Mutations in a minibinder against the melibiose operon regulatory protein

The target was the HTH AraC/XylS-type domain of the Escherichia coli melibiose operon regulatory protein.

Target sequence: SQMLGFIAENYDQALTINDVAEHVKLNANYAMGIFQRVMQLTMKQYITAMRINHVRALLSDTDKSILDIALTAGFRSSSRFYSTFGKYVGMSPQQYRKL

Starting binder sequence: NEEERKRARKEIYKKLMKAVIRFLIVVGGGGVDPELIREFNEAIKEAMDYLNENESLLAPEFAEFVRTSLEKMKKAIS

Folding the sequences together gives this model.
């Protein structure tokens, strides 16, 4: 139940590698190494991918402004959002919405 | 409708994160504790069942990201 509460509270907010490790009460370095081998992404990269895919879903499903969507997905800086989206998706959020 | 799609996105995110955390607990404990493995498998099944039942409410690339994540974690523990 405590774990479910953490997930619910952080679903729409920024998650950090430390936040996840703290809640699992484990050897963070060991677990992150296994995670990276299995998922082929660091935990940080995985969380970013989750956010970007959440943004892609909202761009497709809603008429919300691009900035409101970025905030909903946990991005706190518009410049970082645009650079990250471009890196992960290969086009701007505006271009993606038009597809 | 839009409320159903919004609920589906929130629910699948919650279930995916639960599975990720359970995965980390299993591997952080050496991957041998049967009770932790059972809890992880339950989280995977819950997320997969929800994904399968609600796939039409989710954007295809979002559903694929979730499915791929769950499949990789499941394979690693099995």
């Amino acid at each position: 139940s405590q774990m479910l509460g953490f997930i619910a509270e952080n679903y729409d907010q920024a998650l950090t590698i430390n936040d996840v490790a703290e809640h699992v009460k484990l050897n963070a370095n060991y677990a992150m190494g296994i995670f990276q081998r299995v998922m082929q992404l660091t935990m940080k990269q995985y969380i970013t991918a989750m956010r970007i895919n959440h943004v892609r879903a909202l761009l497709s499903d809603t008429d919300k402004s691009i900035l409101d969507i970025a905030l909903t997905a946990g991005f706190r800086s518009s410049s970082r959002f645009y650079s990250t989206f471009g890196k992960y998706v290969g086009m701007s959020p505006q271009q993606y919405r038009k597809l | 409708n839009e409320e159903e799609r919004k609920r589906a996105r929130k629910e699948i995110y919650k279930k995916l994160m639960k599975a990720v955390i359970r995965f980390l607990i299993v591997v952080g404990g050496g991957g041998v504790d049967p009770e932790l493995i059972r809890e992880f498998n339950e989280a995977i099944k819950e997320a997969m069942d929800y994904l399968n039942e609600n796939e039409s409410l989710l954007a295809p690339e979002f559903a694929e990201f979730v499915r791929t994540s769950l499949e990789k974690m499941k394979k690693a523990i099995s």

All structures and changes in binding described here were predicted by computation, and none was measured.

1. The first candidate carried Arg5Asp/Lys18Ile in helix 1. In the starting binder, the initial reference, Arg5 grazed target Asp61 and Lys18 had no steady partner. With both mutations, predicted binding was essentially unchanged, so neither was kept. Ile18 packed against target Leu4 and Ile7, while Asp5 put a negative charge near target Asp61. Repulsion may have offset the added packing.

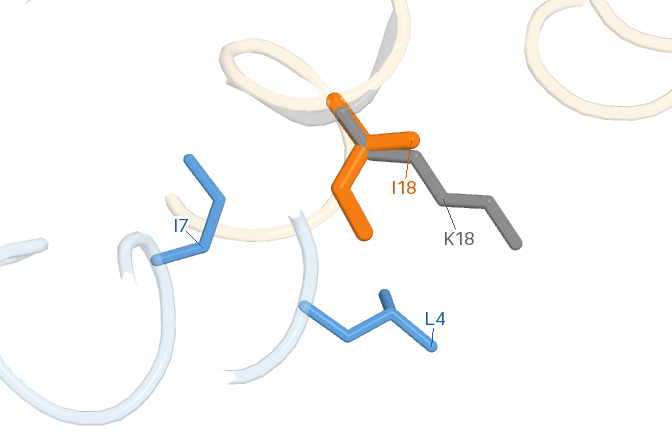
Lys18Ile beside target Leu4 and Ile7, with the old side chain in gray, the new one in orange and target residues in blue. Throughout, dashed lines are the polar contacts of just the one model drawn; some don't hold up in repeat predictions, and the text doesn't count them.

2. Lys10Leu/Gly28Ile changed two lightly engaged positions in helix 1: Lys10 brushed target Asp12, and Gly28 brushed target Leu26 and Ala31. Versus the reference, this candidate was predicted to bind about equally well and was set aside. Leu10 reached target Phe6, and Ile28 met target Val24 and Ala31. However, the binder shifted and its Glu61 lost a hydrogen bond to target Tyr96, so contacts seem to have been traded without net benefit.

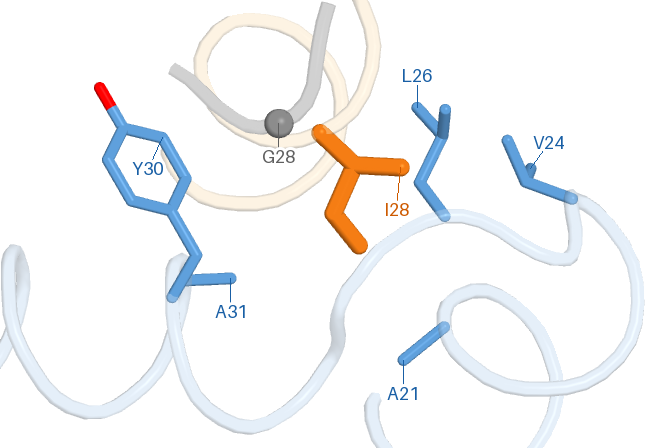
Gly28Ile with target Val24, Leu26, Tyr30 and Ala31.

3. Arg9Val/Leu24Arg replaced a salt bridge partner of target Asp61 and a leucine nestled among target Ala31, Met32, Phe35 and Met43. The binder bearing these helix 1 mutations was predicted to engage the target far less tightly than the reference and was rejected. Val9 touched target His54 but could form no salt bridge, and Arg24 kept only target Phe35 and Met43. A charge in this nonpolar patch was probably costly, although the lost ion pair may also have mattered.

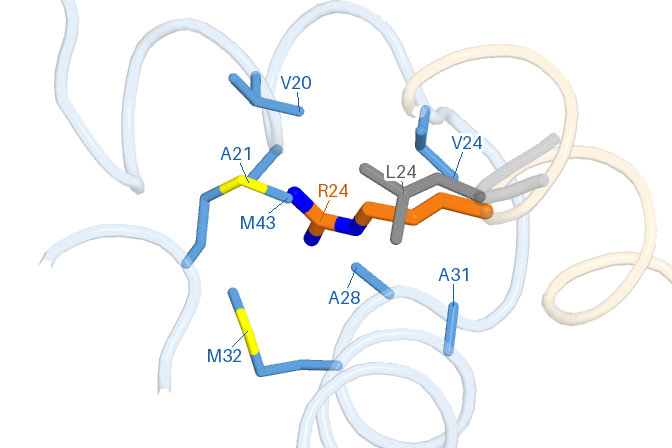
Leu24Arg among target Val24, Ala31, Met32 and Met43.

4. The binder was next changed by Met17Tyr/Phe65Ser. Met17 in helix 1 rested on target Met50, and Phe65 in helix 3 contacted target Tyr46, Ala49, Met50 and Asn53. A large predicted impairment followed, and the reference stood. Tyr17 lay against target Ile7 and Tyr11, while Ser65 offered only a hydrogen bond to target Asn53. Losing the broadly packed phenyl ring was the likelier cause, though neither mutation was tried alone.

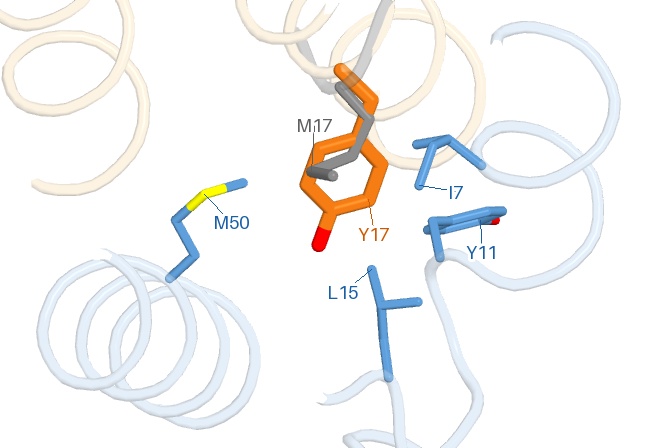
Met17Tyr with target Ile7, Tyr11, Leu15 and Met50.

5. Tyr13Gln/Ser69Asn altered a helix 1 tyrosine lying on target Met50 and a helix 3 serine that touched and hydrogen-bonded to target Tyr46. In this variant, modelled recognition was poorer than in the reference, and the pair was dropped. Gln13 still met target Met50. Asn69 contacted target Met39 and Tyr46 without the hydrogen bond. That loss, or the greater polarity at position 13, could have accounted for the decline.

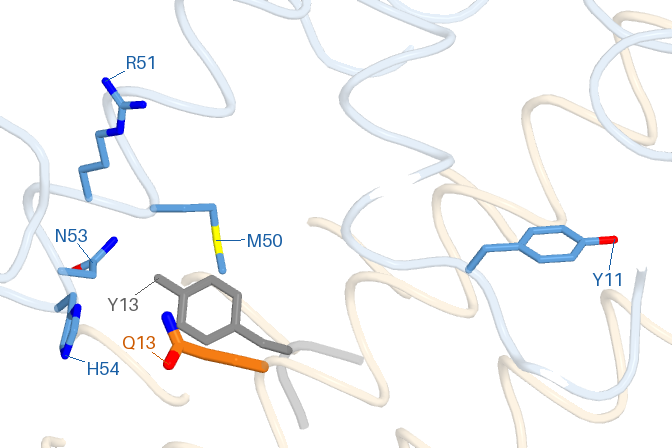
Tyr13Gln near target Tyr11, Met50 and His54.

6. Ile25Lys placed a charge on helix 1 where isoleucine had only skimmed target Val24. Computed target engagement was comparable to that of the reference, which was retained. Lys25 made only glancing contact with target His23 and Val24, suggesting a position exposed enough to accept a charge.

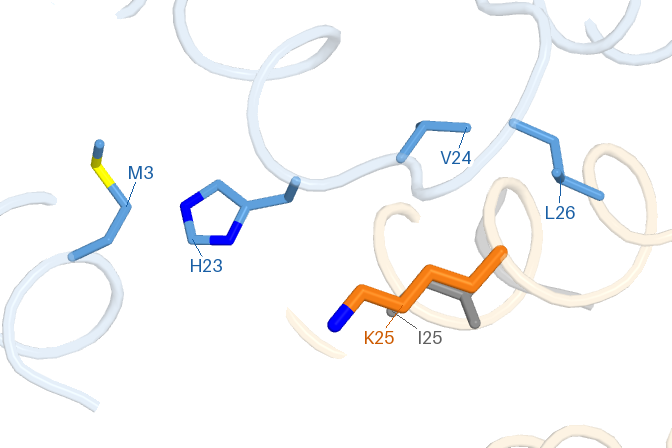
Ile25Lys with target Met3, His23, Val24 and Leu26.

7. Tyr13His/Ala76Leu replaced the tyrosine on target Met50 and a helix 3 alanine on target Val38. Taking on this pair left expected binding about the same, and it was not adopted. His13 contacted target Tyr11, Met50 and His54, whereas the larger Leu76 found no partner beyond target Val38. The contacts did not explain why the wider reach at position 13 brought no gain.

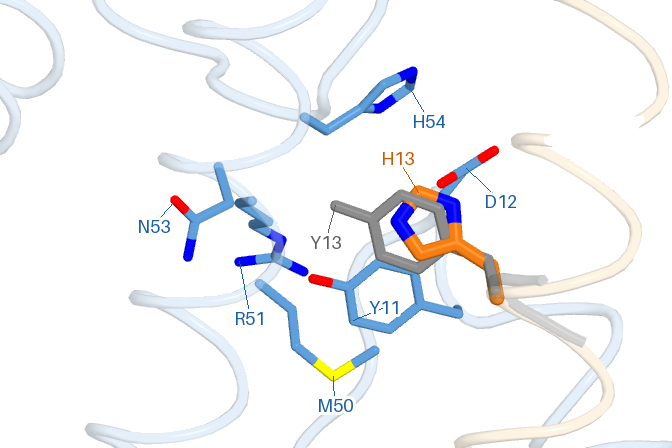
Tyr13His beside target Tyr11, Met50 and His54.

8. Tyr13Trp/Leu16Met changed neighboring turns of helix 1, where Tyr13 lay on target Met50 and Leu16 grazed target Tyr46 and Met50. Against the reference, the candidate was predicted to bind worse and was discarded. Both new side chains touched target Met50, and Trp13 also reached target Tyr11, but binder Met17 lost its hold on that methionine. Crowding was a plausible cause.

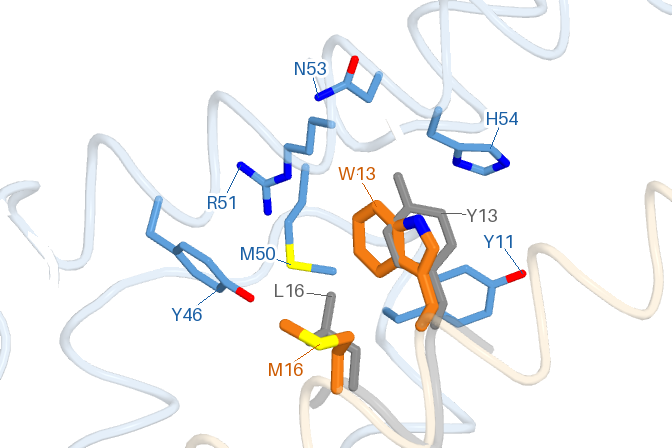
Tyr13Trp/Leu16Met with target Tyr11, Tyr46, Met50 and His54.

9. Glu61Gln/Phe62Leu lay in helix 3. Glu61 had leaned on target Arg56 and hydrogen-bonded to target Tyr96, and Phe62 had rested on target Asn53. The binder bearing both mutations was predicted to engage the target more tightly and became the reference. Gln61 kept the packing but not the hydrogen bond, and Leu62 only brushed target Asn53 and Ala57. These sparser contacts did not explain the gain, and neither mutation could be credited alone.

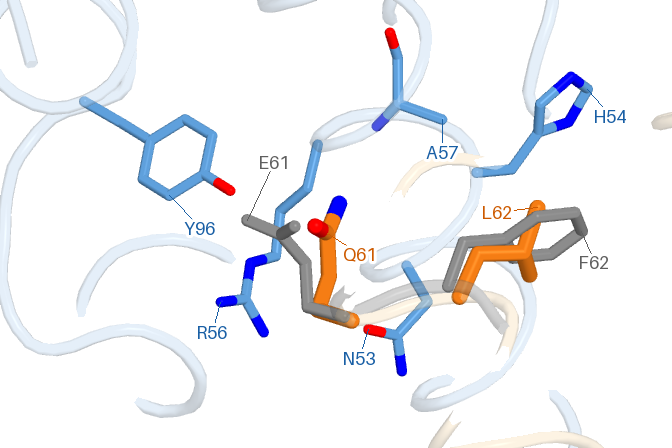
Glu61Gln/Phe62Leu near target Asn53, Arg56, Ala57 and Tyr96.

10. The new reference was changed by Ile21Val, which shortened a helix 1 side chain touching target Leu4 and Ile7. No net effect on binding was predicted, and isoleucine stayed. Val21 retained only target Ile7, implying that the other contact had contributed little.

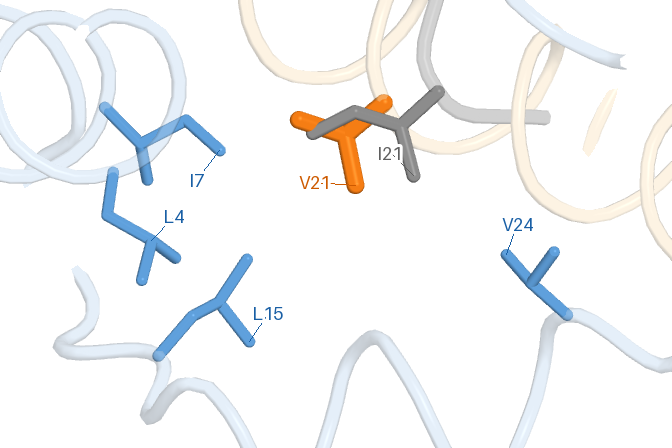
Ile21Val with target Leu4, Ile7, Leu15 and Val24.

11. Ile21Glu/Arg22Pro replaced the same isoleucine and an arginine that skimmed target Ser1 and Leu4. Predicted recognition in this variant was far poorer than in the reference, and it was rejected. Glu21 hydrogen-bonded to target Ser1 and touched target Met3, while Pro22 had no steady partner. Binder Phe23 lost target Phe35, and binder Leu24 lost target Ala31. Proline, lacking a backbone amide hydrogen, may have distorted helix 1, and glutamate probably suited the nonpolar surface poorly.

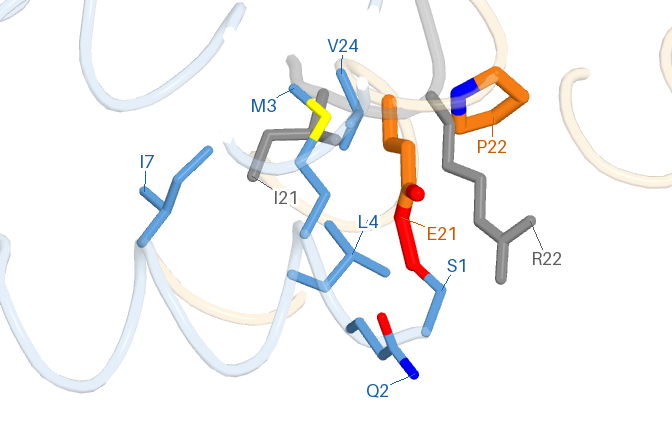
Ile21Glu/Arg22Pro beside target Ser1, Met3, Leu4 and Ile7.

12. Arg22Lys preserved the positive charge at the position grazing target Ser1 and Leu4. Its effect on modelled engagement was negligible, and the reference stood. Lys22 made no lasting contact, so the arginine's light contacts appeared dispensable and were unlikely to explain the preceding result.

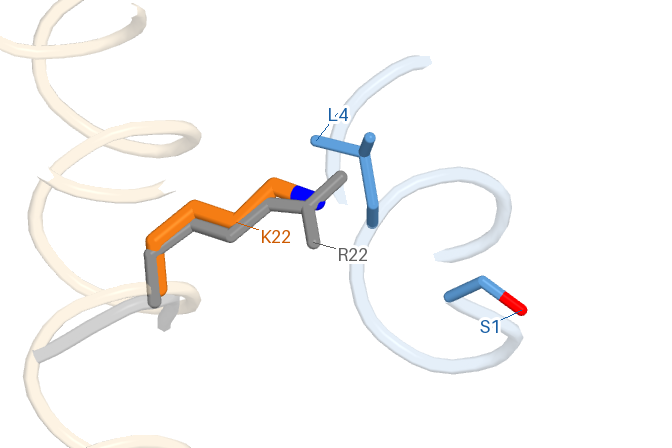
Arg22Lys with target Ser1 and Leu4.

13. Lys14His exchanged a helix 1 lysine that lay against target Ala8. The predicted result was no appreciable change in binding, and lysine was kept. His14 touched the same alanine, a small contact that either side chain could apparently supply.

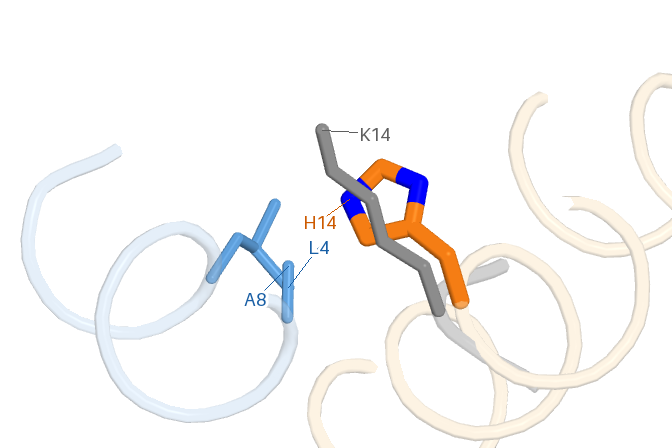
Lys14His near target Leu4 and Ala8.

14. Arg5His/Ala76Leu altered both ends of the binder, where Arg5 brushed target Asp61 and Ala76 met target Val38. Versus the reference, it was computed to bind worse and was dropped. Both positions kept their partners, leaving no clear structural explanation. Weaker attraction to target Asp61 was conceivable, but candidate 1 had tolerated aspartate at position 5, just as candidate 7 had tolerated Leu76.

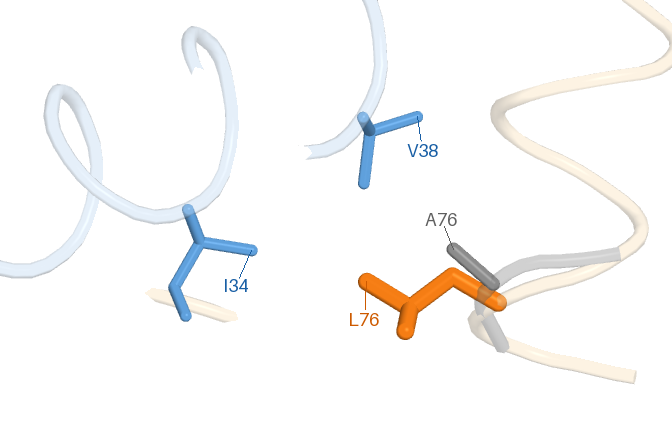
Ala76Leu with target Ile34 and Val38.

15. Ile25Asn replaced a helix 1 isoleucine that had no steady target contact in the current reference. The binder bearing it was predicted to hold the target more tightly and became the reference. Asn25 packed against target Lys25 and hydrogen-bonded to its backbone. Binder Lys10, Val20 and Ile21 also gained contacts with target Tyr11, Phe35 and His23, respectively. The short amide probably anchored the helix through a bond that neither isoleucine nor the earlier lysine had made.

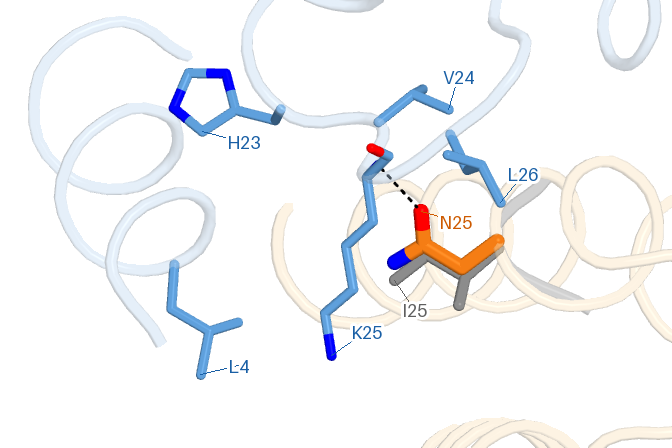
Ile25Asn beside target His23, Val24, Lys25 and Leu26.

16. Helix 1 was then changed by Tyr13Leu/Ile21Phe. Tyr13 now contacted target Tyr11, Met50 and His54 and hydrogen-bonded to the methionine's backbone, while Ile21 touched target Met3, Val20 and His23. A predicted enhancement of binding followed, and both mutations entered the reference. Leu13 kept the tyrosine's packing partners without the hydrogen bond, and Phe21 added target Phe6 and Ile7. Fuller coverage of this nonpolar patch was a likely reason, though the mutations were not separated.

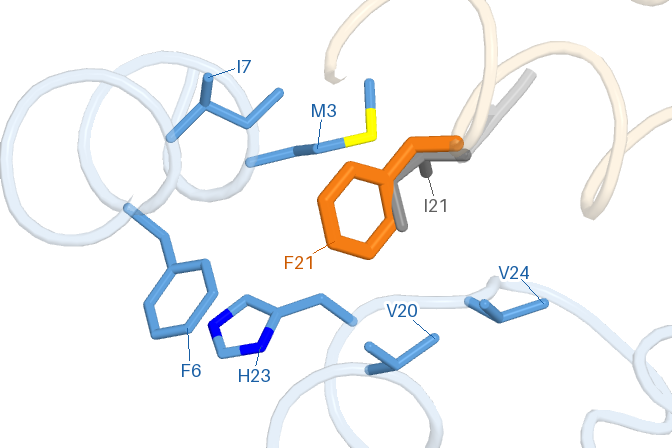
Ile21Phe among target Met3, Phe6, Ile7, Val20 and His23.

17. Gly29Ser/Ala59Asn changed a helix 1 glycine grazing target Leu26 and a loop alanine resting on target Ala57. Predicted engagement was comparable to that of the reference, and neither mutation was kept. Ser29 remained marginal, while Asn59 kept target Ala57 and added packing and a hydrogen bond with target Asp61. That bond may merely have replaced bonds to water.

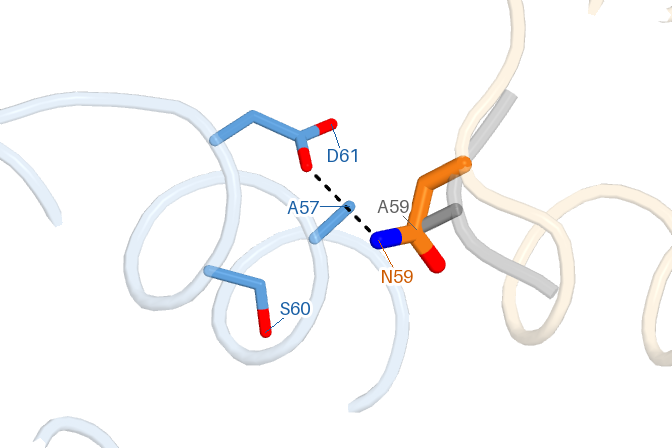
Ala59Asn with target Ala57, Ser60 and Asp61.

The best design overall was candidate 16, which carried Tyr13Leu/Ile21Phe/Ile25Asn/Glu61Gln/Phe62Leu. It was predicted to bind far better than the starting binder, and its interface was modelled with confidence.

Final binder sequence: NEEERKRARKEILKKLMKAVFRFLNVVGGGGVDPELIREFNEAIKEAMDYLNENESLLAPQLAEFVRTSLEKMKKAIS

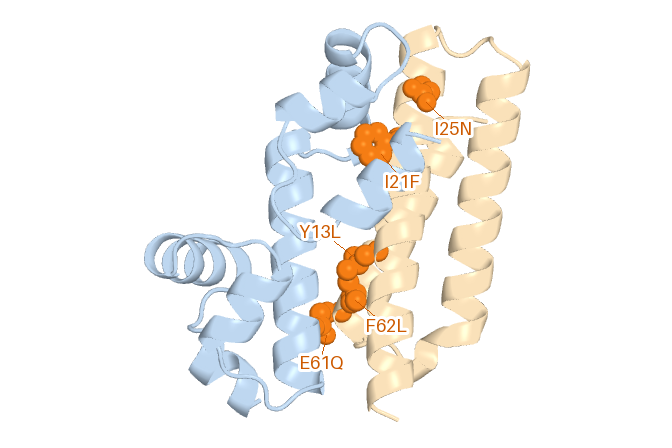
The whole final complex, with the target in pale blue, the binder in pale orange and side chains that differ from the start as orange spheres.

For this target, the predictions favored a largely nonpolar face built from binder helices 1 and 3. Binder Phe21 covered the patch around target Met3, Phe6 and Ile7; binder Leu24 sat among target Ala31, Met32, Phe35 and Met43; and binder Leu13, Met17 and Phe65 surrounded target Met50. Polar side chains on the binder had specific partners: Asn25 bonded to the backbone of target Lys25, Ser69 to target Tyr46, and Arg9 to target Asp61. Glutamine and leucine were favored together at binder positions 61 and 62. Of these preferences, only that for Asn25 rested on a single mutation.

The predictions argued against charges at binder positions 21 and 24, proline within helix 1, a small polar residue at 65 and extra bulk around 13 and 16, although each warning came from paired mutations. Binder positions 14 and 22 tolerated histidine and lysine, respectively, and added contacts at the margins did not reliably improve predicted binding.